# Reading an antibody interface on a VOC domain-containing protein

The starting design is an antibody Fv, modelled against a VOC domain-containing protein.

Target: MSVRRVVPDLQSDALEENRTFYGLLGFEEVMNLGWVMTLASPANPTAQLTFMTHDKTAPVTPDMSIEVDDVDTVHAALLAAGAEIVRPLRDEEWGVRRFFVKDPNDRVVNVLSHRAPPREAVNEATNEAKNEVDES

Starting design: VH: EVQLVESGGGLVQPGGSLRLSCAASGLTLSINYMSWVRQAPGKGLEWVSVFRFDGRTYNADSVKGRFTISRDNSKNTLYLQMNSLRAEDTAVYYCARDIGEYLFDVWGQGTTVTVSS VL: DIQMTQSPSSLSASVGDRVTITCRASQSISKYLNWYQQKPGKAPKLLIYAAKYLLSGVPSRFSGSGSGTDFTLTISSLQPEDFAIYYCQETYSYYPGWTFGPGTKVDIK

Structure prediction before any mutation:
């Protein structure tokens, strides 16, 4: 069981200004859908930031997203430890399985895995962008 | 300005080989997912292969074992090595950026491969 | 494998017409459906992702709807630059299975 990525999820109504600012730090835009933007470091591709505009349809928004190998095992462990689950573990329509949990400082953490493939290895990175697009 | 430029297409006999290139400018291949997508004459689009930013690659079943996608980060160039070519591989081949949801938002102009006796 | 069909295969329309194109999947693909536009001799252009969300810069006359197996692309008032072939794409499948529809050609009447 391992953590694959940690991505800060930052609310912003200034996506272009953030693209410019973090560009001076060495980040490059790798996704922009108008309401959500992801930047990544060419020197370290797992160093990523996601910015999103206000989401009027999501009553709880995460502070960060953590991709793990096995979200079911992590969920069971956190539940057994008494962690506060604020969005139940479920399959999302866009192909990830996730839950939201509070950390000890009341940060909201989106914990996710990709939907299991039929018997072959699958790279997990593409489903993060779908999570940011399809919310209700 | 983001630009993808494919090259290396041509006429080849069945069983032959070709290597396609996709030179990128305005984006860094080592942090992007990149795919090859092809279009047979008068037909729709077919995904062929992907190079993920973490180095993993996947091929469509129709080309598995015959095609190999690769990347040279120092040249910011994506490649498709095509072996054991068949008539059904005849198509325009596009390289495209995948923005993380199999959404191909940047495309090259394409390079034509014709497999014919 | 998921099979995608589109209807009609082609249509003729006049500038100003409302145009509706349908895409059908052989099994439920939830909202994992994108729309592309391709003009002759050009690469495809992404218009709509996740069934209904327009990419930045796509004119508001384009809209998408549907979930499950049946999806539509609508052009509310056809413009001269909209004459093209339109493709749907499912992204429900994991590697290696993403499938494009066969396309719908929109021609000037």
């Amino acid at each position: 069981m391992s953590v694959r990525r940690v991505v800060p999820d930052l609310q912003s109504d200034a996506l272009e200004e953030n693209r410019t600012f973090y560009g001076l730090l060495g980040f490059e835009e790798v996704m922009n859908l108008g309401w959500v933007m992801t930047l990544a470091s060419p020197a370290n591709p797992t160093a990523q930031l996601t910015f999103m505009t206000h989401d009027k349809t999501a009553p709880v928004t995460p502070d960060m997203s953590i991709e793990v190998d096995d979200v079911d095992t992590v969920h069971a462990a956190l539940l057994a430890a008494g962690a506060e689950i604020v969005r139940p573990l479920r399959d999302e329509e866009w192909g990830v399985r996730r839950f939201f949990v509070k950390d000890p400082n009341d940060r909201v953490v989106n914990v996710l895995s990709h939907r299991a493939p039929p018997r072959e290895a699958v790279n997990e990175a593409t489903n993060e962008a779908k999570n940011e697009v399809d919310e209700s | 300005e983001v630009q993808l430029v494919e090259s290396g297409g041509g006429l080849v006999q069945p069983g032959g080989s070709l290597r396609l290139s996709c030179a990128a400018s305005g984006l860094t291949l080592s942090i992007n997912y990149m795919s090859w997508v092809r279009q047979a004459p008068g037909k729709g689009l077919e995904w062929v292969s992907v190079f993920r930013f973490d180095g993993r690659t996947y091929n469509a079943d129709s080309v598995k074992g015959r095609f190999t996608i690769s990347r040279d980060n120092s040249k910011n160039t994506l490649y498709l090595q095509m072996n054991s070519l068949r008539a059904e591989d005849t198509a325009v081949y596009y390289c495209a950026r995948d923005i993380g949801e199999y959404l191909f938002d940047v495309w090259g102009q394409g390079t034509t491969v014709t497999v014919s006796s | 494998d998921i099979q995608m069909t589109q209807s009609p295969s082609s249509l003729s329309a006049s500038v100003g017409d409302r145009v509706t194109i349908t895409c059908r999947a052989s099994q439920s693909i939830s909202k994992y459906l994108n729309w592309y536009q391709q003009k002759p001799g050009k690469a495809p252009k992404l218009l709509i992702y996740a069934a209904k969300y327009l990419l930045s810069g796509v004119p508001s006359r384009f809209s998408g709807s549907g979930s499950g197996t049946d999806f539509t692309l609508t052009i509310s008032s056809l413009q001269p630059e909209d004459f093209a072939i339109y493709y749907c794409q499912e992204t429900y499948s994991y590697y290696p299975g993403w499938t494009f529809g066969p396309g719908t050609k929109v021609d000037i009447k």

Numbering is sequential along each chain. Heavy-chain Thr28, Ile31 and Phe53 lie along the target's Glu28, Val30 and Pro42–Pro45 region, while heavy-chain Ile99 and light-chain Tyr49 meet target Leu33. The light-chain loops reach target Glu92, Glu93 and Arg115–Pro117. All structures and binding effects here are computed, not measured.

## Round 1: light-chain Tyr53Phe and Tyr92Asp

Tyr53, in CDR-L2, has no lasting target contact, and Tyr92, in CDR-L3, makes a backbone hydrogen bond to target Arg115. The pair is predicted to leave binding about the same and is not kept. Phe53 grazes target Glu93, while Asp92 only brushes Arg115, forming no salt bridge despite their opposite charges.

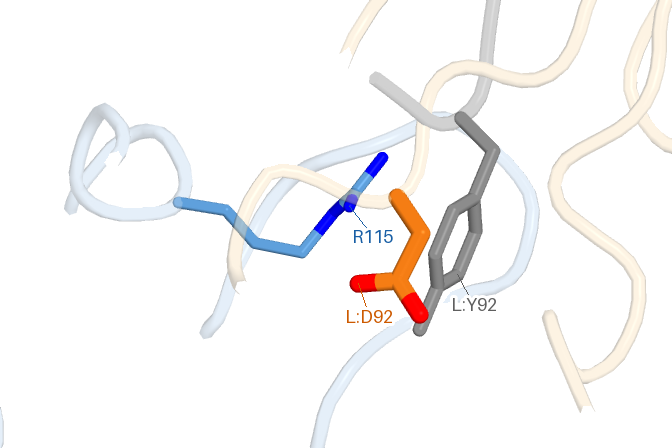
Light-chain Tyr92Asp beside target Arg115, with the old side chain gray, the new one orange and target residues blue. Throughout, dashed lines are the polar contacts of just the one model drawn; a bond that most other predictions lack is treated as absent in the text.

## Round 2: heavy-chain Thr28Arg

Thr28, in CDR-H1, hydrogen-bonds to target Glu28 and rests against Pro42. This change is expected to hurt binding and is dropped. The variant cannot be placed reliably. Arginine complements glutamate in charge, but may be too long to replace threonine's close-range bonding.

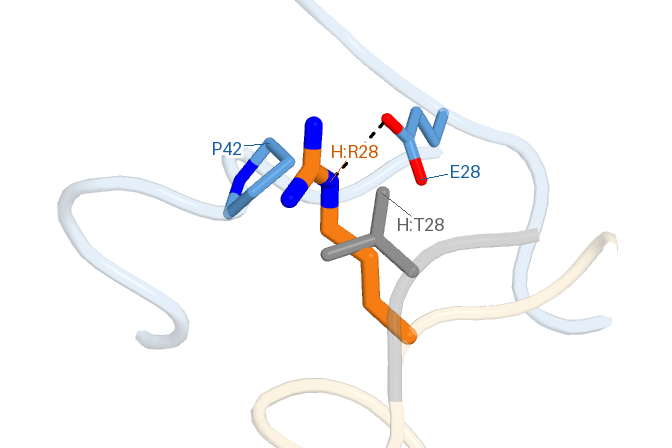
Heavy-chain Thr28Arg with target Glu28 and Pro42.

## Round 3: heavy-chain Phe53Trp and light-chain Tyr92Trp

Phe53, in CDR-H2, leans on target Pro45, and Tyr92 has its backbone bond to Arg115. Together the changes are predicted to improve binding, giving a new best design so far. Trp53 covers both Pro45 and Thr46, Trp92 keeps the backbone bond, and heavy-chain Glu101 reaches target His114 as the pose adjusts. Broader rings plausibly bury more surface, though neither change can be credited alone.

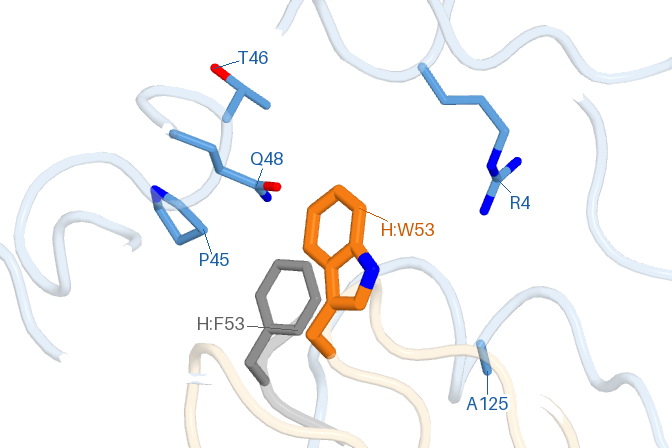
Heavy-chain Phe53Trp near target Arg4, Pro45, Thr46 and Gln48.

## Round 4: light-chain Ala50Leu and Thr91Trp

Ala50, in CDR-L2, sits against target Glu93, and Thr91, in CDR-L3, bonds through its backbone to Arg115. A large loss of affinity is expected, so both are discarded. No dependable pose emerges. Either larger side chain could crowd the target's Glu93 loop.

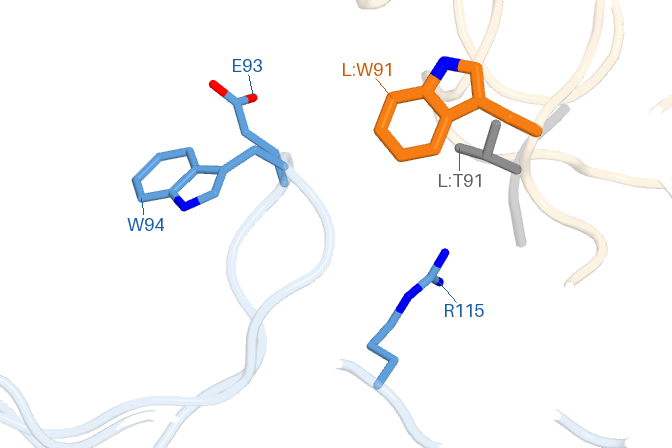
Light-chain Thr91Trp with target Glu93, Trp94 and Arg115.

## Round 5: light-chain Tyr32Gly

Tyr32, in CDR-L1, hydrogen-bonds to the backbone of target Glu92 and contacts Glu93 and Arg115. Predicted binding hardly moves, and the change is not adopted. Gly32 merely skims Glu93 in a shifted pose, so the ring appears dispensable despite its contacts.

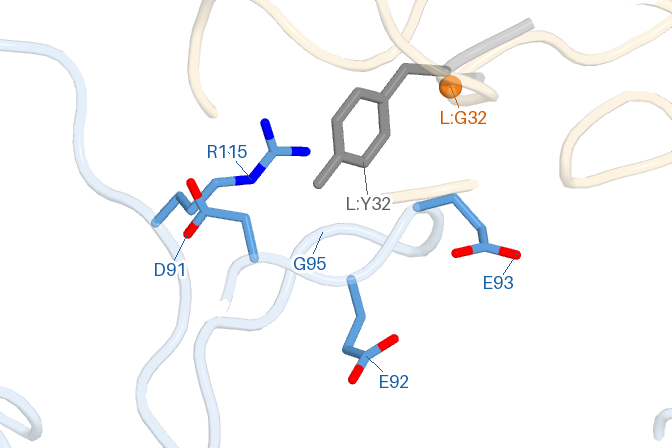
Light-chain Tyr32Gly beside target Asp91, Glu92, Glu93 and Arg115.

## Round 6: light-chain Leu55Glu and Tyr94Phe

Leu55, in CDR-L2, lightly touches target Leu33, while Tyr94, in CDR-L3, lies against Arg115 and Ala116. The pair is predicted to impair binding severely and is set aside. The pose becomes uncertain. A charge near hydrophobic Leu33 could be costly, as could losing the tyrosine hydroxyl.

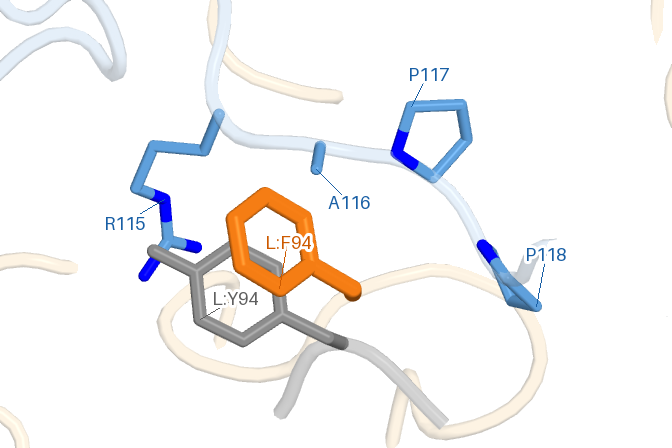
Light-chain Tyr94Phe, laid onto the earlier design's pose, with target Arg115 through Pro118.

## Round 7: heavy-chain Arg52Phe

Arg52, in CDR-H2, sits close to the like charge of target Arg4. The change is expected to enhance affinity greatly and joins the best design so far. Phe52 packs against target His114. As the pose shifts, heavy-chain Tyr33 also contacts and hydrogen-bonds to His114, and Trp53 reaches target Arg5. The likely benefit is twofold: less repulsion and an aromatic cluster around the histidine.

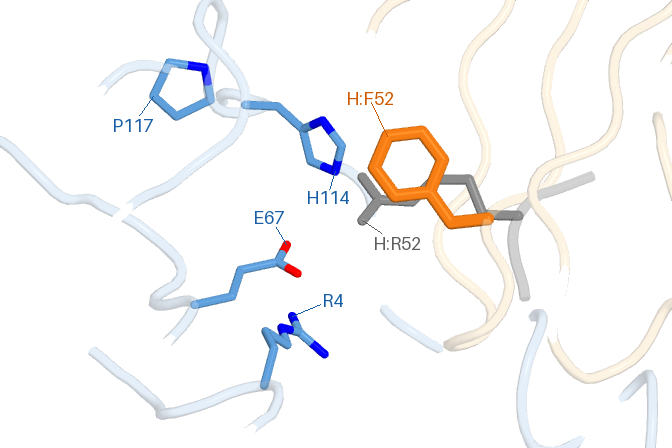
Heavy-chain Arg52Phe among target Arg4, Glu67, His114 and Pro117.

## Round 8: heavy-chain Arg56Ser

Arg56, in the same loop, is also near target Arg4, but forms a salt bridge with Glu67. Serine here is expected to hurt binding badly, so arginine stays. Ser56 makes no persistent contact, and heavy-chain Tyr33 loses its packing on His114. The salt bridge probably outweighs the repulsion and helps hold the pose.

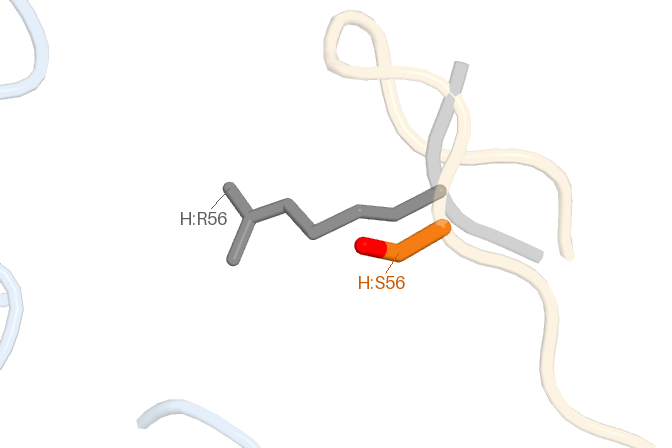
Heavy-chain Arg56Ser, with the old binder laid onto the new pose and no target residue near enough to draw.

## Round 9: heavy-chain Ile31Ala and light-chain Tyr94Trp

Ile31, in CDR-H1, nestles among target Glu28, Val30, Ala40, Pro42 and Pro45. Tyr94 now hydrogen-bonds to target Asp91 as well as touching Arg115 and Ala116. These changes are predicted to impair binding sharply and are not kept. Ala31 reaches only Pro42, and Trp94 keeps the packing but loses the hydrogen bond. Either loss could be responsible.

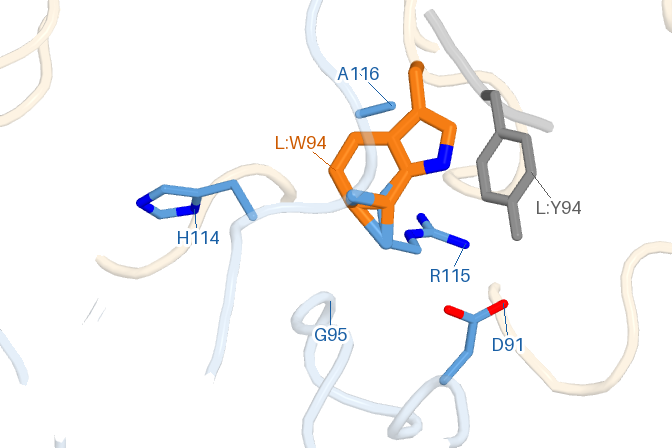
Light-chain Tyr94Trp near target Asp91, His114, Arg115 and Ala116.

## Round 10: heavy-chain Tyr58Gln and Ile99Asp

Tyr58, in CDR-H2, contacts target Ala121, and Ile99, in CDR-H3, rests on Met31 and Leu33. Expected affinity falls steeply, and the pair is dropped. The model settles on no trustworthy arrangement. Burying a carboxylate against methionine and leucine is a plausible cause, but the lost ring may also matter.

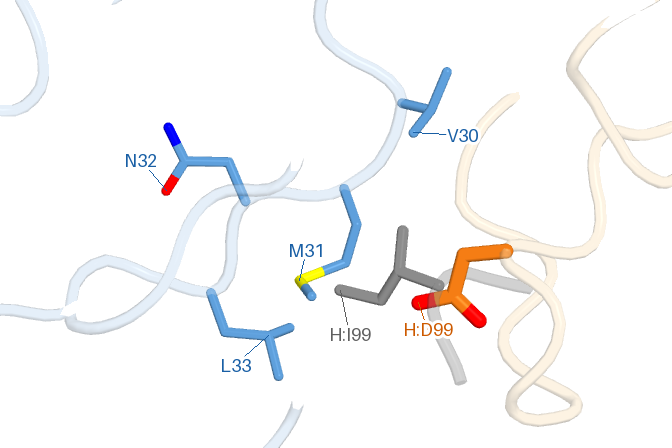
Heavy-chain Ile99Asp beside target Val30 through Leu33.

## Round 11: heavy-chain Ser30Asp and light-chain Tyr53Ala

Ser30, in CDR-H1, just brushes target Pro42 and Pro45, and light-chain Tyr53 grazes Glu93. The combination is expected to reduce affinity greatly and is rejected. Asp30 remains marginal, Ala53 loses contact, and heavy-chain Glu101 slips off target Trp94. These modest differences do not explain so large an effect.

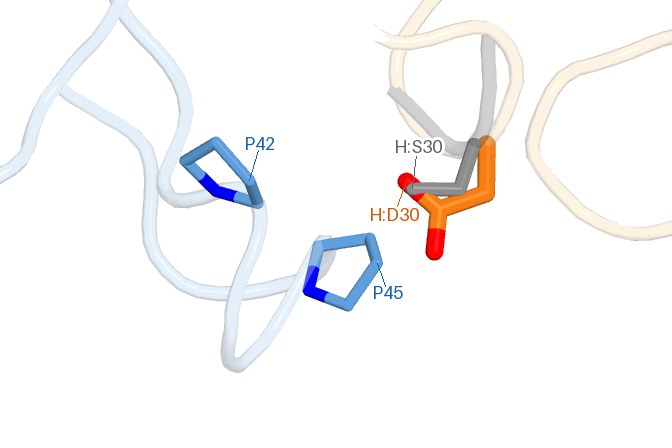
Heavy-chain Ser30Asp with target Pro42 and Pro45.

## Round 12: heavy-chain Glu101Arg and light-chain Tyr32Gly

Glu101, in CDR-H3, touches target Trp94 and Gly95 and hydrogen-bonds to His114. Tyr32 lies along target Glu92, Glu93 and Arg115, bonding to the backbones of Asp91 and Glu92. The pair is predicted to improve binding, and both changes carry forward.

Arg101 lies against target Leu33 and Trp94, while Gly32 only skims Glu93. Heavy-chain Tyr102 and Leu103 gain contacts with Gly95 and Leu33, respectively, and light-chain Thr91 bonds to the Glu93 backbone. Arginine's long chain and flat, cationic tip may suit the leucine and tryptophan. Tyr32Gly alone was neutral in an earlier design, which points toward Arg101, though the two may cooperate.

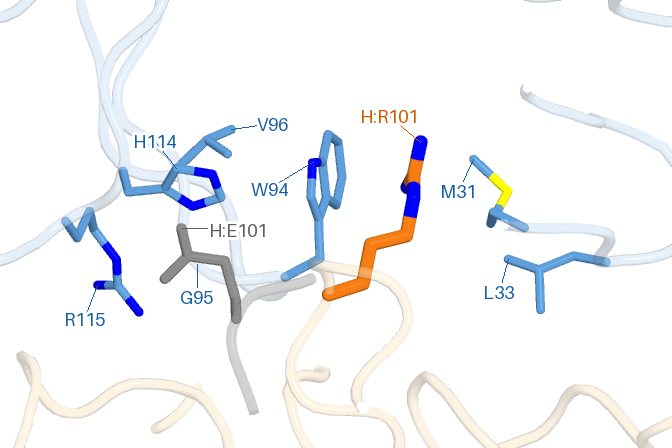
Heavy-chain Glu101Arg near target Leu33, Trp94, Gly95 and His114.

## Round 13: heavy-chain Arg56Lys and light-chain Trp92Leu

Arg56 bridges to target Glu67 and presses against Arg4. Trp92 now spans target Asp91 through Glu93 and keeps its backbone bond to Arg115. This pair is expected to hurt binding considerably, so neither is retained. Lys56 stays near Arg4 but lacks the salt bridge, and Leu92 has no stable contact. The lost bridge echoes round 8, although losing the tryptophan's coverage could matter as much.

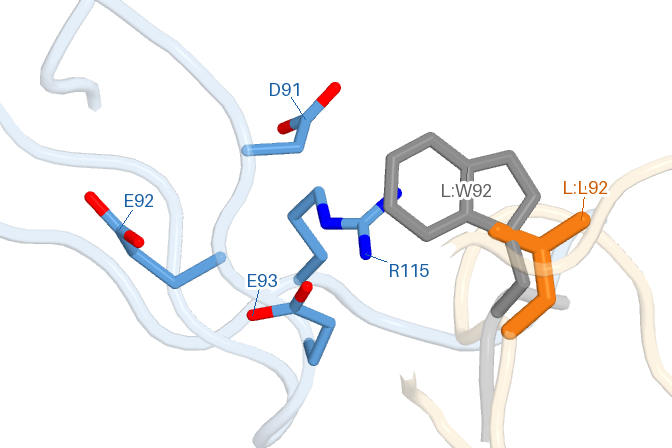
Light-chain Trp92Leu with target Asp91, Glu92, Glu93 and Arg115.

## Round 14: heavy-chain Asn59Asp

Asn59, in CDR-H2, makes no consistent target contact. The change is predicted to have little effect on binding and is left out. Asp59 also stays clear of the target, which probably explains the indifference.

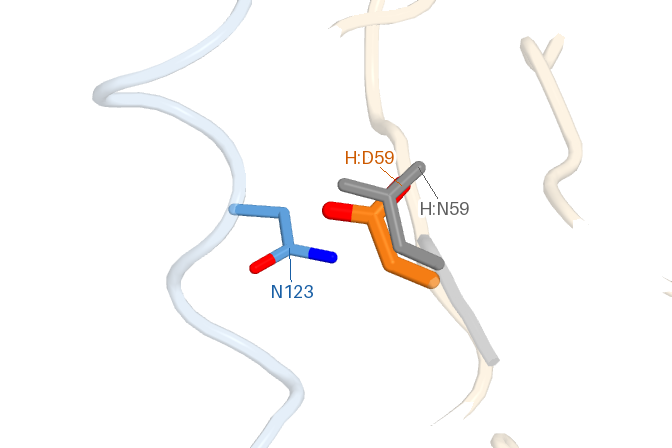
Heavy-chain Asn59Asp with target Asn123.

## The final design

The best design overall comes from round 12, with heavy-chain Arg52Phe, Phe53Trp and Glu101Arg and light-chain Tyr32Gly and Tyr92Trp. It is predicted to bind far better than the start, with a confidently modelled interface.

Final design: VH: EVQLVESGGGLVQPGGSLRLSCAASGLTLSINYMSWVRQAPGKGLEWVSVFFWDGRTYNADSVKGRFTISRDNSKNTLYLQMNSLRAEDTAVYYCARDIGRYLFDVWGQGTTVTVSS VL: DIQMTQSPSSLSASVGDRVTITCRASQSISKGLNWYQQKPGKAPKLLIYAAKYLLSGVPSRFSGSGSGTDFTLTISSLQPEDFAIYYCQETWSYYPGWTFGPGTKVDIK

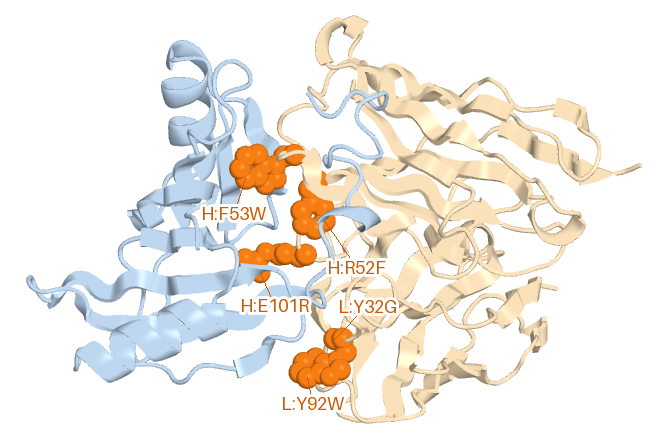
The final complex, with the target pale blue, the binder pale orange and side chains that differ from the start as orange spheres.

## What this target wants

On the heavy chain, the clearest predictions favor phenylalanine at 52, joining Tyr33 around target His114, arginine at 56 to reach Glu67, and threonine over arginine at 28 beside Glu28.

Evidence from paired changes is less certain. It favors heavy-chain Ile31 and Trp53 on the target surface around Pro45, Ile99 on Met31 and Leu33, and Arg101 against Trp94. On the light chain, it favors Trp92 along target Asp91–Glu93, Tyr94 by Arg115, and small residues at 50 and 91. Position 32 tolerates glycine.

The predictions argue against acidic side chains near target Leu33, extra bulk at light-chain 50 and 91, and a positive charge near Arg4 without an acidic partner. Charge alone is a poor guide: replacing heavy-chain Arg52 with phenylalanine is expected to help greatly, while replacing nearby Arg56 with serine is expected to hurt badly.